The target is a type I secretion C-terminal target domain-containing protein from Hyphomicrobiales.

Target sequence: DTITDFSAAQGDRIDLSQIDANTTVGGNQDFTFLGTAAFTGHAGELRETAVAGGYLVSGDLNGDGVSDFQLMVNTSAALHADSFFL

Starting binder sequence: QWEERPPADVRLSPGISLSEIPPGPDGRVEVFYRRVRNRTAAILVQRDRSGRPLRVILFLVRRDSAGRSTLTARAFKTVEEARRRAEAFLRQ

Here is the predicted structure of the unmutated complex.
């Protein structure tokens, strides 16, 4: 059966390495993963929020403390930094 | 072919979908979606009040024969550039 949830254990991956996480600095900058902590106002932050069914994963590219994109990740397992390529 | 959908209606892969973001007081968010076989592309566009793109993010997903999904995201300066990249990806 094909699994309908995201599963890093089964090899699913979220690759954000191709996005410049900090548009205020030249070159391609990596995200800093904050876990569940709030955005700090620095560009290039990625965070998650536990919700029913999994996690909302949010990115702040320009440092204004507001999400520039948001993904809903349905999963029964904890979502860790190693689920991402940053 | 390309379909405009609310973010919450865009399923990128099993277990991953876009979610709504607040567009801010002056902007709006559009998402364009297309799937060809085992490949999916979605273009997220945030525009200011005048309609100028503030942010363009392309999400690309490929499922392999074992059912493993890899989502990749890339930023672009224009919607046209993102769409051209998406179409090249979908033809593979």
């Amino acid at each position: 059966d094909t699994i309908t949830d995201f599963s890093a254990a089964q090899g699913d991956r979220i690759d954000l390495s191709q996005i410049d996480a900090n548009t205020t600095v030249g070159g391609n900058q990596d995200f800093t993963f904050l876990g569940t902590a709030a955005f700090t106002g620095h560009a290039g932050e990625l965070r998650e929020t536990a919700v029913a069914g999994g996690y909302l994963v949010s990115g702040d590219l320009n440092g204004d403390g507001v999400s520039d994109f948001q993904l809903m990740v349905n999963t029964s397992a904890a979502l860790h930094a190693d689920s991402f390529f940053l | 072919q390309w379909e405009e959908r609310p973010p919450a209606d865009v399923r990128l892969s099993p277990g991953i979908s876009l979610s709504e973001i607040p567009p801010g007081p002056d902007g709006r968010v559009e998402v364009f979606y297309r799937r060809v076989r085992n490949r999916t592309a979605a273009i997220l566009v945030q525009r200011d009040r005048s309609g100028r793109p503030l942010r363009v993010i392309l999400f690309l997903v490929r499922r392999d024969s074992a059912g493993r999904s890899t989502l990749t995201a890339r930023a672009f300066k224009t919607v046209e550039e993102a769409r051209r990249r998406a179409e090249a990806f979908l033809r593979q």

All structures and binding effects described here come from computation, and none is an experimental observation.

## Position 63

The starting binder is the first reference, the best design so far against which a mutant is judged. Its Arg63 lies in a strand and makes no lasting contact with the target. What does Arg63Thr do?

Predicted affinity rises, and the mutant becomes the reference. Thr63 has no steady contact either, although binder Thr70 now packs against target Arg13. Threonine suits strands, so the benefit may be indirect.

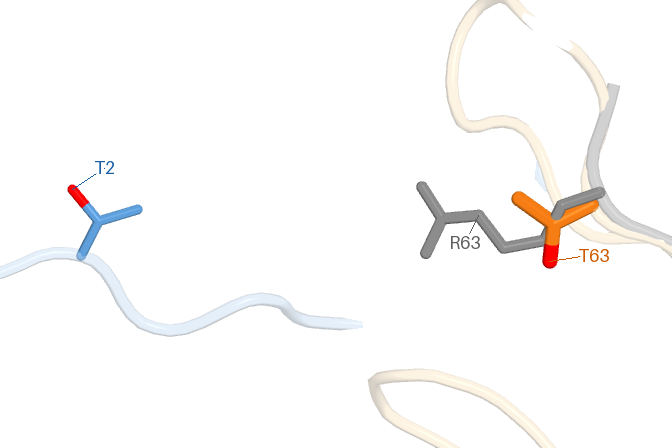
Arg63Thr with target Thr2, showing the old side chain in gray, the new one in orange and the target's residues in blue. These views use one predicted model apiece and draw its polar contacts as dashes; a bond that most other predictions lack is treated as absent in the text.

## Positions 59 and 68

Binder Phe59 rests on target Phe69 and Leu71, and binder Arg68 on target Gln10 and Gly11. How does Phe59Val/Arg68Asn fare?

Computed binding goes down sharply, so the reference stays. Val59 has no steady contact, Asn68 keeps only Gly11, and binder Ile57 loses target Phe69. Valine may be too short to cover this hydrophobic patch, but the mutant cannot separate the two changes.

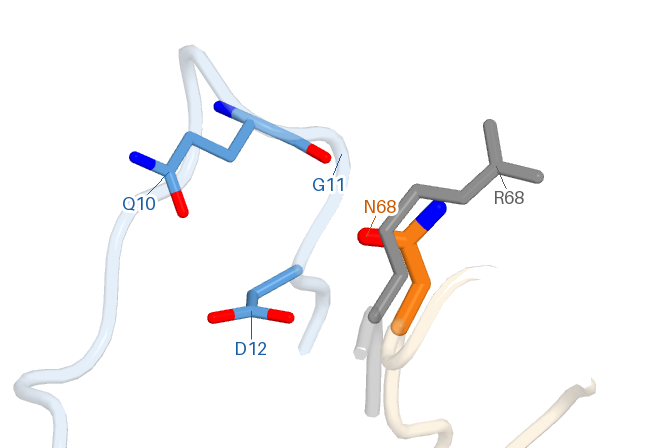
Arg68Asn with target Gln10, Gly11 and Asp12.

## Positions 17 and 69

Binder Ser17 hydrogen-bonds through its backbone to target Met72, as binder Ser69 does to target Asp12 and Arg13. What follows from Ser17Glu/Ser69Val?

Predicted affinity falls, and the pair is dropped. The backbone bonds survive and Glu17 adds a hydrogen bond to target Asn74, while binder Thr72 loses target Asp15. Extra negative charge might be unwelcome on this acidic target, but the contacts give no clear explanation.

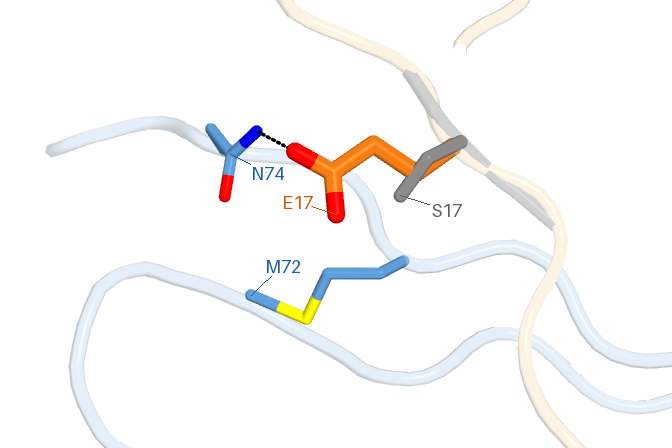
Ser17Glu with target Met72 and Asn74.

## Position 57

Ile57, in a binder strand, packs against target Leu61 and Phe69. What is the effect of Ile57Phe?

Computed binding goes down, so isoleucine stays. The ring keeps both partners and adds target Ile19 and Asp68, but binder Ile21 loses target Asp68 and binder Thr70 loses target Arg13. The bulkier side chain may gain its contacts by disturbing the fit elsewhere.

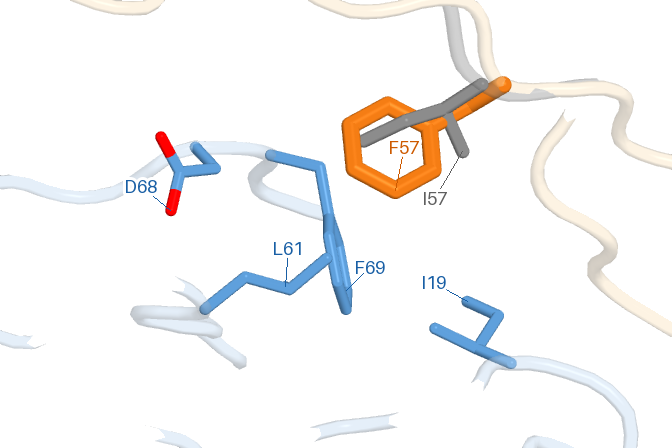
Ile57Phe with target Ile19, Leu61, Asp68 and Phe69.

## Position 55

Binder Arg55 lies against target Asp68 and forms a salt bridge with it. What happens with Arg55Gln?

Predicted affinity is essentially unchanged, and the reference keeps arginine. Gln55 only grazes target Leu61, Asn62 and Asp68. The salt bridge seems to contribute little, as is common when water competes for both charges.

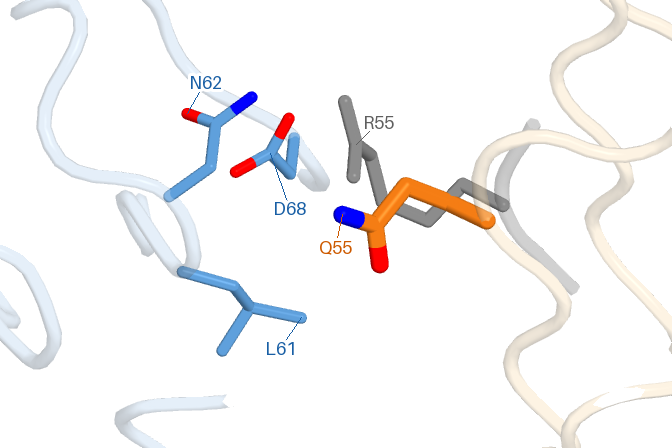
Arg55Gln with target Leu61, Asn62 and Asp68.

## Positions 14 and 19

Two binder loop residues change next: Pro14 touches target Thr4, and Ser19 packs against target Gln70 and bonds to its backbone. How does Pro14Gly/Ser19His compare?

Computed binding goes up, and both mutations are carried forward. Gly14 only brushes target Thr4, Asp5, Phe6 and Asp12, while His19 keeps the Gln70 contacts and reaches target Leu56. The ring's added packing, a more flexible loop, or both could be responsible.

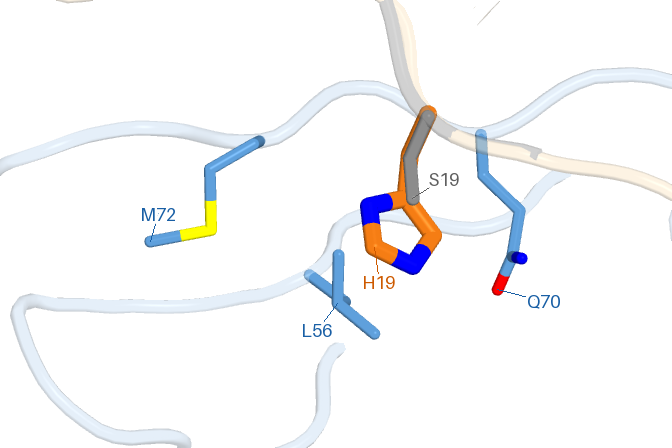
Ser19His with target Leu56, Gln70 and Met72.

## Position 21

Ile21, in a binder loop, sits against target Asp68, Phe69 and Gln70. What comes of Ile21Lys?

Predicted affinity falls, leaving the reference in place. Lys21 retains just a faint contact with Gln70. Binder Glu20 also loses its backbone bond to Gln70, and binder Pro22 leaves target Val66. A branched hydrophobic side chain probably anchors this loop better than a flexible, charged one, even beside an aspartate.

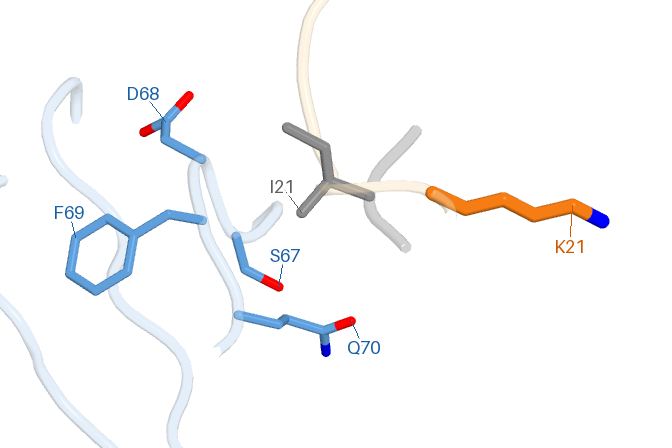
Ile21Lys with target Ser67, Asp68, Phe69 and Gln70.

## Position 15

Binder Gly15, in a loop, makes a backbone hydrogen bond with target Asn74. What does Gly15Ser change?

Computed binding goes up, making this the new reference. Ser15 keeps that bond, packs against target Phe6 and adds a backbone bond to target Thr4. Binder Gly14 now bonds to Thr4 too, and binder Arg11 meets target Asp1. Serine may steady the loop in a shape that pairs with the target's N-terminal stretch.

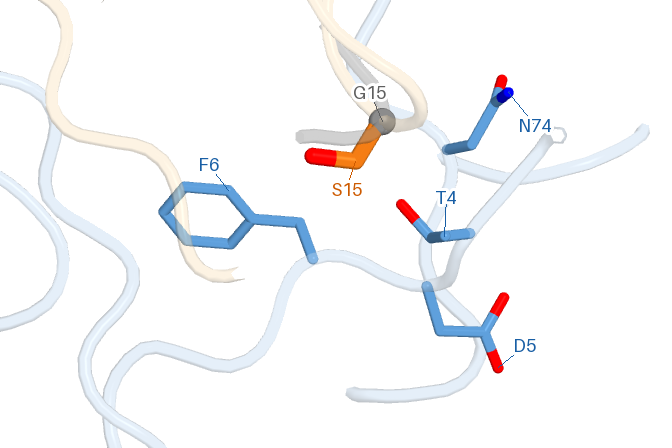
Gly15Ser with target Thr4, Asp5, Phe6 and Asn74.

## Position 12

Leu12, in a binder loop, makes only glancing contact with target Leu71. Where does Leu12Tyr lead?

Predicted affinity falls steeply, and the mutation is discarded. Tyr12 finds no stable partner, and binder Ile16, Glu20 and Ile21 lose contacts with target Leu71, Gln70 and Asp68, respectively. Leucine may support this whole binder segment in a space that cannot take tyrosine.

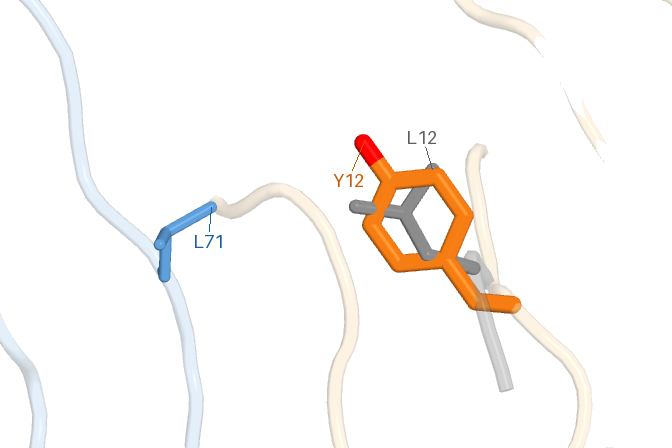
Leu12Tyr with target Leu71.

## Position 73

Ala73, in a binder strand, pairs with the backbone of target Asp15 and touches target Ile19. How does Ala73Leu perform?

Computed binding holds level, so alanine remains. Leu73 keeps both contacts and adds target Leu16 and Phe69. However, binder Leu44 loses Phe69 and binder Thr72 shifts from target Asp15 to Gln18, so packing may simply be redistributed.

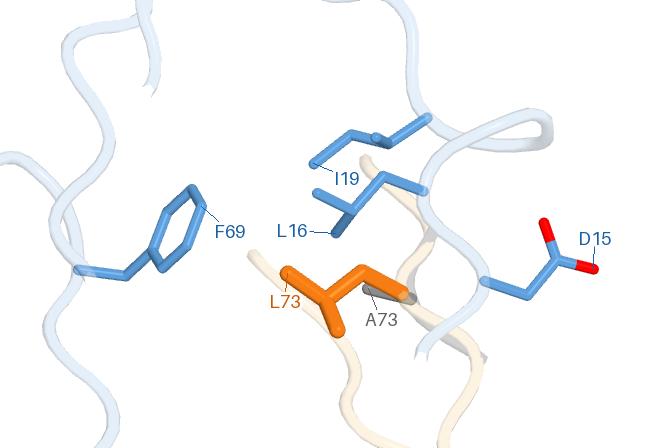
Ala73Leu with target Asp15, Leu16, Ile19 and Phe69.

## Positions 19 and 71

Binder His19 contacts target Leu56 and Gln70. The binder's Leu71 pairs with the backbone of target Arg13 and Asp15 and packs against Ile14 and the target's own Leu71. What is the result of His19Asn/Leu71Ile?

Computed binding goes down, and neither mutation is kept. Asn19 preserves its contacts and adds a hydrogen bond to Gln70. Ile71 keeps the backbone pairing but loses both hydrophobic partners, and binder Gly14, Ser15 and Glu20 each lose a hydrogen bond. Isoleucine's earlier branch point may spoil the fit, though Asn19 could share the responsibility.

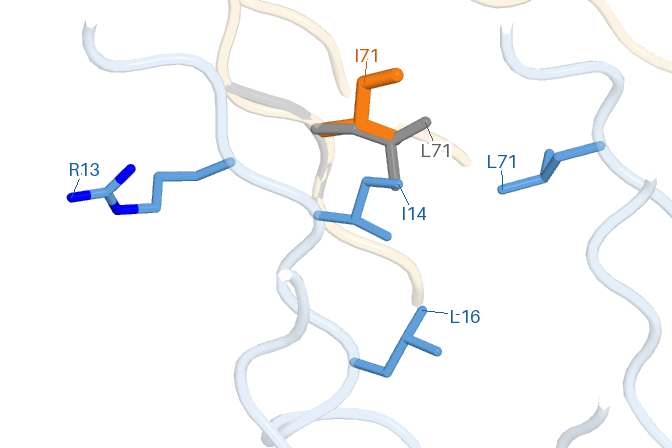
Leu71Ile with target Arg13, Ile14, Leu16 and Leu71.

## Positions 55 and 75

Binder Arg55 touches target Leu61 and forms its salt bridge with Asp68, while binder Ala75 skims target Gln18 and Ile19. What does Arg55Tyr/Ala75Lys bring?

Predicted affinity scarcely moves, and the reference stands. Tyr55 packs against Leu61 and Asp68 and hydrogen-bonds to target Asn62. Lys75 lies against target Ile19 and Asp20, bonding to the latter's backbone. These contacts may be worth little, or may just offset the lost salt bridge and a lost bond from binder Gly14 to target Thr4.

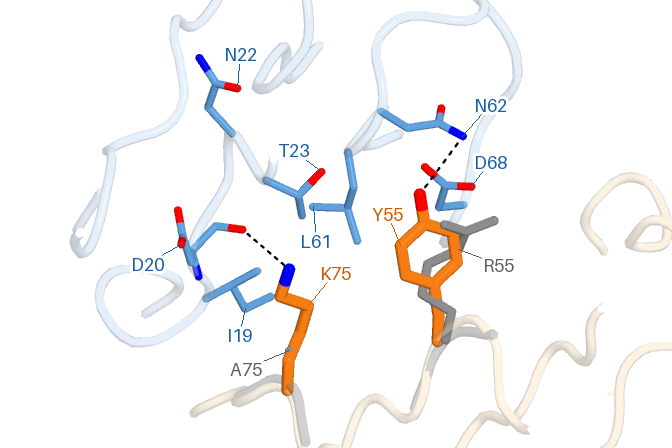
Arg55Tyr/Ala75Lys with target Ile19, Asp20, Asn22, Thr23, Leu61, Asn62 and Asp68.

## Position 68

Binder Arg68 now lies along target Gln10, Gly11 and Asp12, with a hydrogen bond to Gln10 and a salt bridge to Asp12. What does Arg68Asn do alone?

Computed binding stays about the same, and arginine is retained. Asn68 touches Gly11 and bonds to the backbone of Gln10, so this salt bridge also looks dispensable. That points to Phe59Val as the main liability in Phe59Val/Arg68Asn, although the reference has since changed.

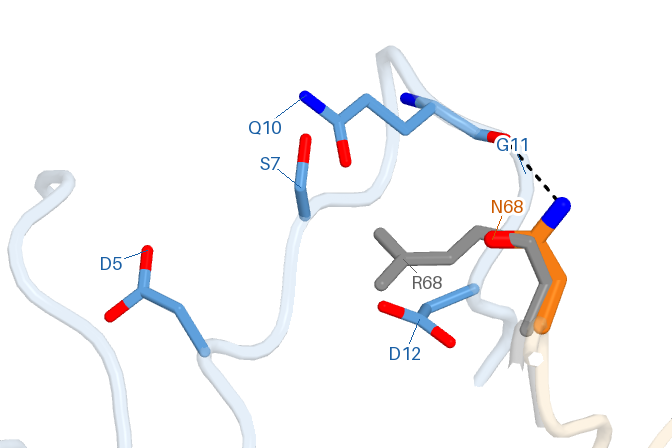
Arg68Asn with target Asp5, Ser7, Gln10, Gly11 and Asp12.

## Positions 44 and 72

In separate binder strands, Leu44 packs against target Phe69 and Thr72 against target Asp15. How does Leu44Ile/Thr72Ala turn out?

Predicted affinity falls, so the pair is set aside. Ile44 has no lasting contact, Ala72 hardly reaches Asp15, and binder Leu71 loses target Ile14. Alanine may support the strand less well, or isoleucine may repack the binder unfavorably; the mutant does not distinguish these.

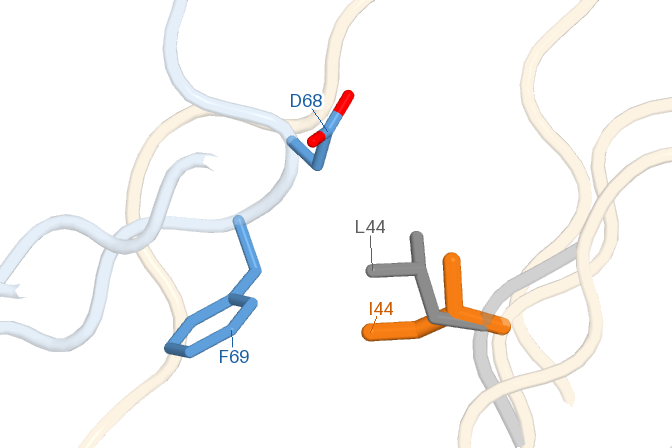
Leu44Ile with target Asp68 and Phe69.

## Positions 16 and 75

Ile16, in a binder strand, nestles against target Phe6, Ile14 and Leu71, and binder Ala75 lightly touches target Gln18 and Ile19. What happens with Ile16Arg/Ala75Val?

Computed binding goes down drastically, and the reference is kept. The mutant cannot be placed reliably on the target, so its contacts are unknown. Forcing a charge among three hydrophobic side chains is the likelier cause, though Val75 is not ruled out.

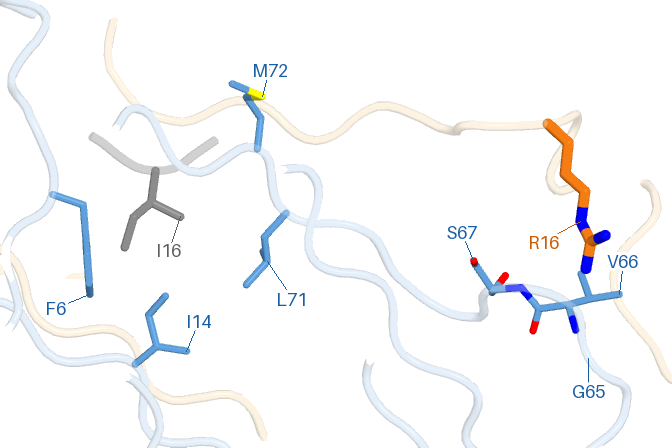
Ile16Arg, with the mutant overlaid on the earlier design's pose, near target Phe6, Ile14, Gly65, Val66, Ser67, Leu71 and Met72.

## Position 59

Binder Phe59 covers target Phe69 and Leu71. What is the effect of Phe59Gln?

Predicted affinity falls sharply, so phenylalanine stays. No dependable bound arrangement emerges for this mutant. Taken with the valine result, this suggests that the patch needs a side chain that is both large and nonpolar.

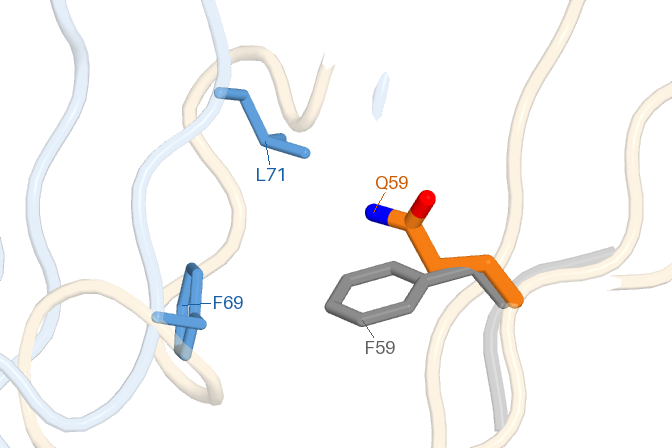
Phe59Gln, with the mutant overlaid on the earlier design's pose, near target Phe69 and Leu71.

## Position 21 again

Binder Ile21 still contacts target Asp68, Phe69 and Gln70. How does Ile21Val compare?

There is little change in computed binding, and the reference keeps isoleucine. Val21 holds on to Phe69 and Gln70 but not Asp68, and binder Leu44 slips off Phe69. Unlike lysine, valine preserves the branched, nonpolar character that seems to matter here.

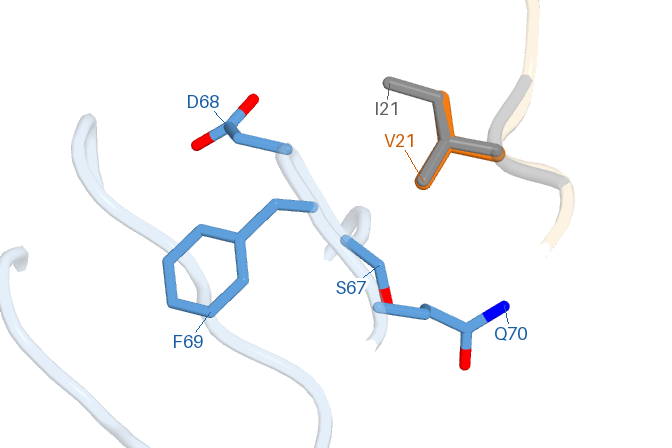
Ile21Val with target Ser67, Asp68, Phe69 and Gln70.

## Position 75

Binder Ala75 is only just within reach of target Gln18 and Ile19. What follows from Ala75Leu?

Predicted affinity is about level, and the mutation is not adopted. Leu75 packs against Ile19, while binder Gly14 loses a bond to target Thr4. Position 75 appears to have room to spare, which further implicates the arginine in Ile16Arg/Ala75Val.

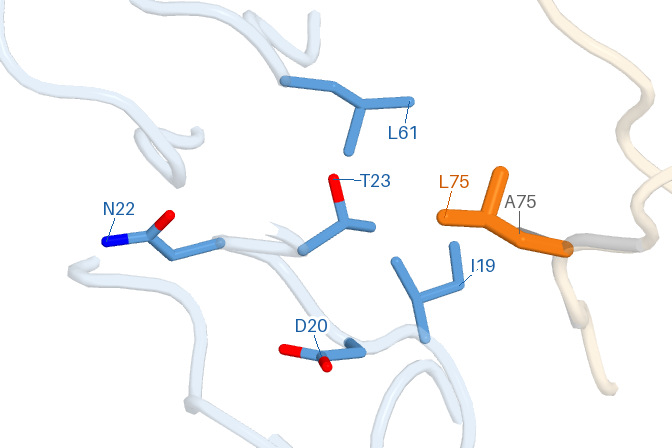
Ala75Leu with target Ile19, Asp20, Asn22, Thr23 and Leu61.

## Positions 44 and 68

Binder Leu44 touches target Phe69, and binder Arg68 engages target Gln10, Gly11 and Asp12. What does Leu44His/Arg68Lys do?

Computed binding barely shifts, so the reference stands. His44 still meets Phe69, and Lys68 reproduces arginine's contacts, including the salt bridge. Both appear to be adequate substitutes, even though binder Glu20 and Pro22 lose their contacts with target Gln70 and Val66.

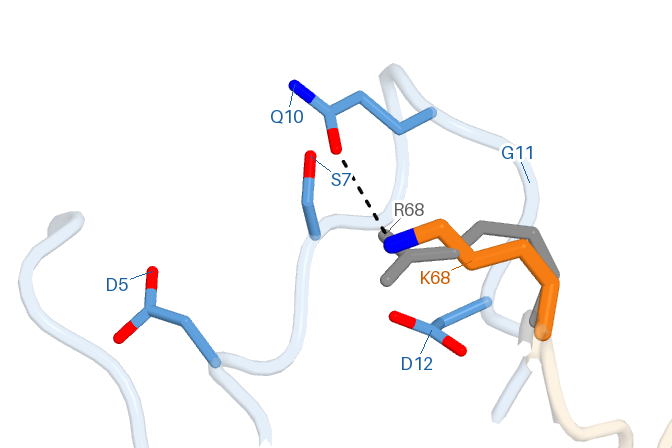
Arg68Lys with target Asp5, Ser7, Gln10, Gly11 and Asp12.

## What the predictions favor

The best design carries Pro14Gly/Gly15Ser/Ser19His/Arg63Thr. Its predicted affinity is far above that of the starting binder, and its interface is modelled with confidence.

Final binder sequence: QWEERPPADVRLSGSISLHEIPPGPDGRVEVFYRRVRNRTAAILVQRDRSGRPLRVILFLVRTDSAGRSTLTARAFKTVEEARRRAEAFLRQ

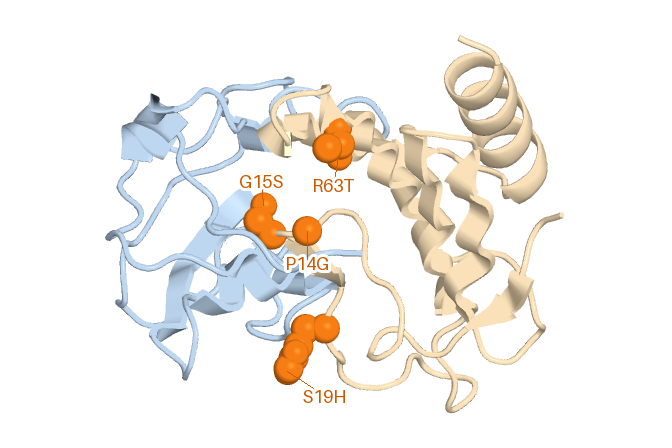
The whole final complex, with the target in pale blue, the binder in pale orange and the side chains that differ from the start as orange spheres.

The predictions favor a binder that pairs its backbone with two stretches of the target and fills the hydrophobic surface between them. Binder residues 15, 17 and 19 bond to target Asn74, Met72 and Gln70, while binder residues 69, 71 and 73 bond along target Asp12 to Asp15.

That surface calls for nonpolar side chains of the right shape. Binder Phe59 suits target Phe69 and Leu71, and binder Ile16 suits target Phe6, Ile14 and Leu71. Position 21 takes isoleucine or valine, position 57 prefers isoleucine to phenylalanine, and leucine is the safer choice at 12 and probably at 71. In the loops, serine is favored over glycine at 15, and Gly14 with His19 is favored as a pair. Threonine at 63 helps without a steady contact of its own.

Binder positions 55, 68, 73 and 75 are more permissive, and neither the salt bridges nor the extra packing tried there has much effect on computed binding. The changes to avoid are a charge at 21 and probably at 16, a small or polar residue at 59, and an aromatic ring at 12 or 57.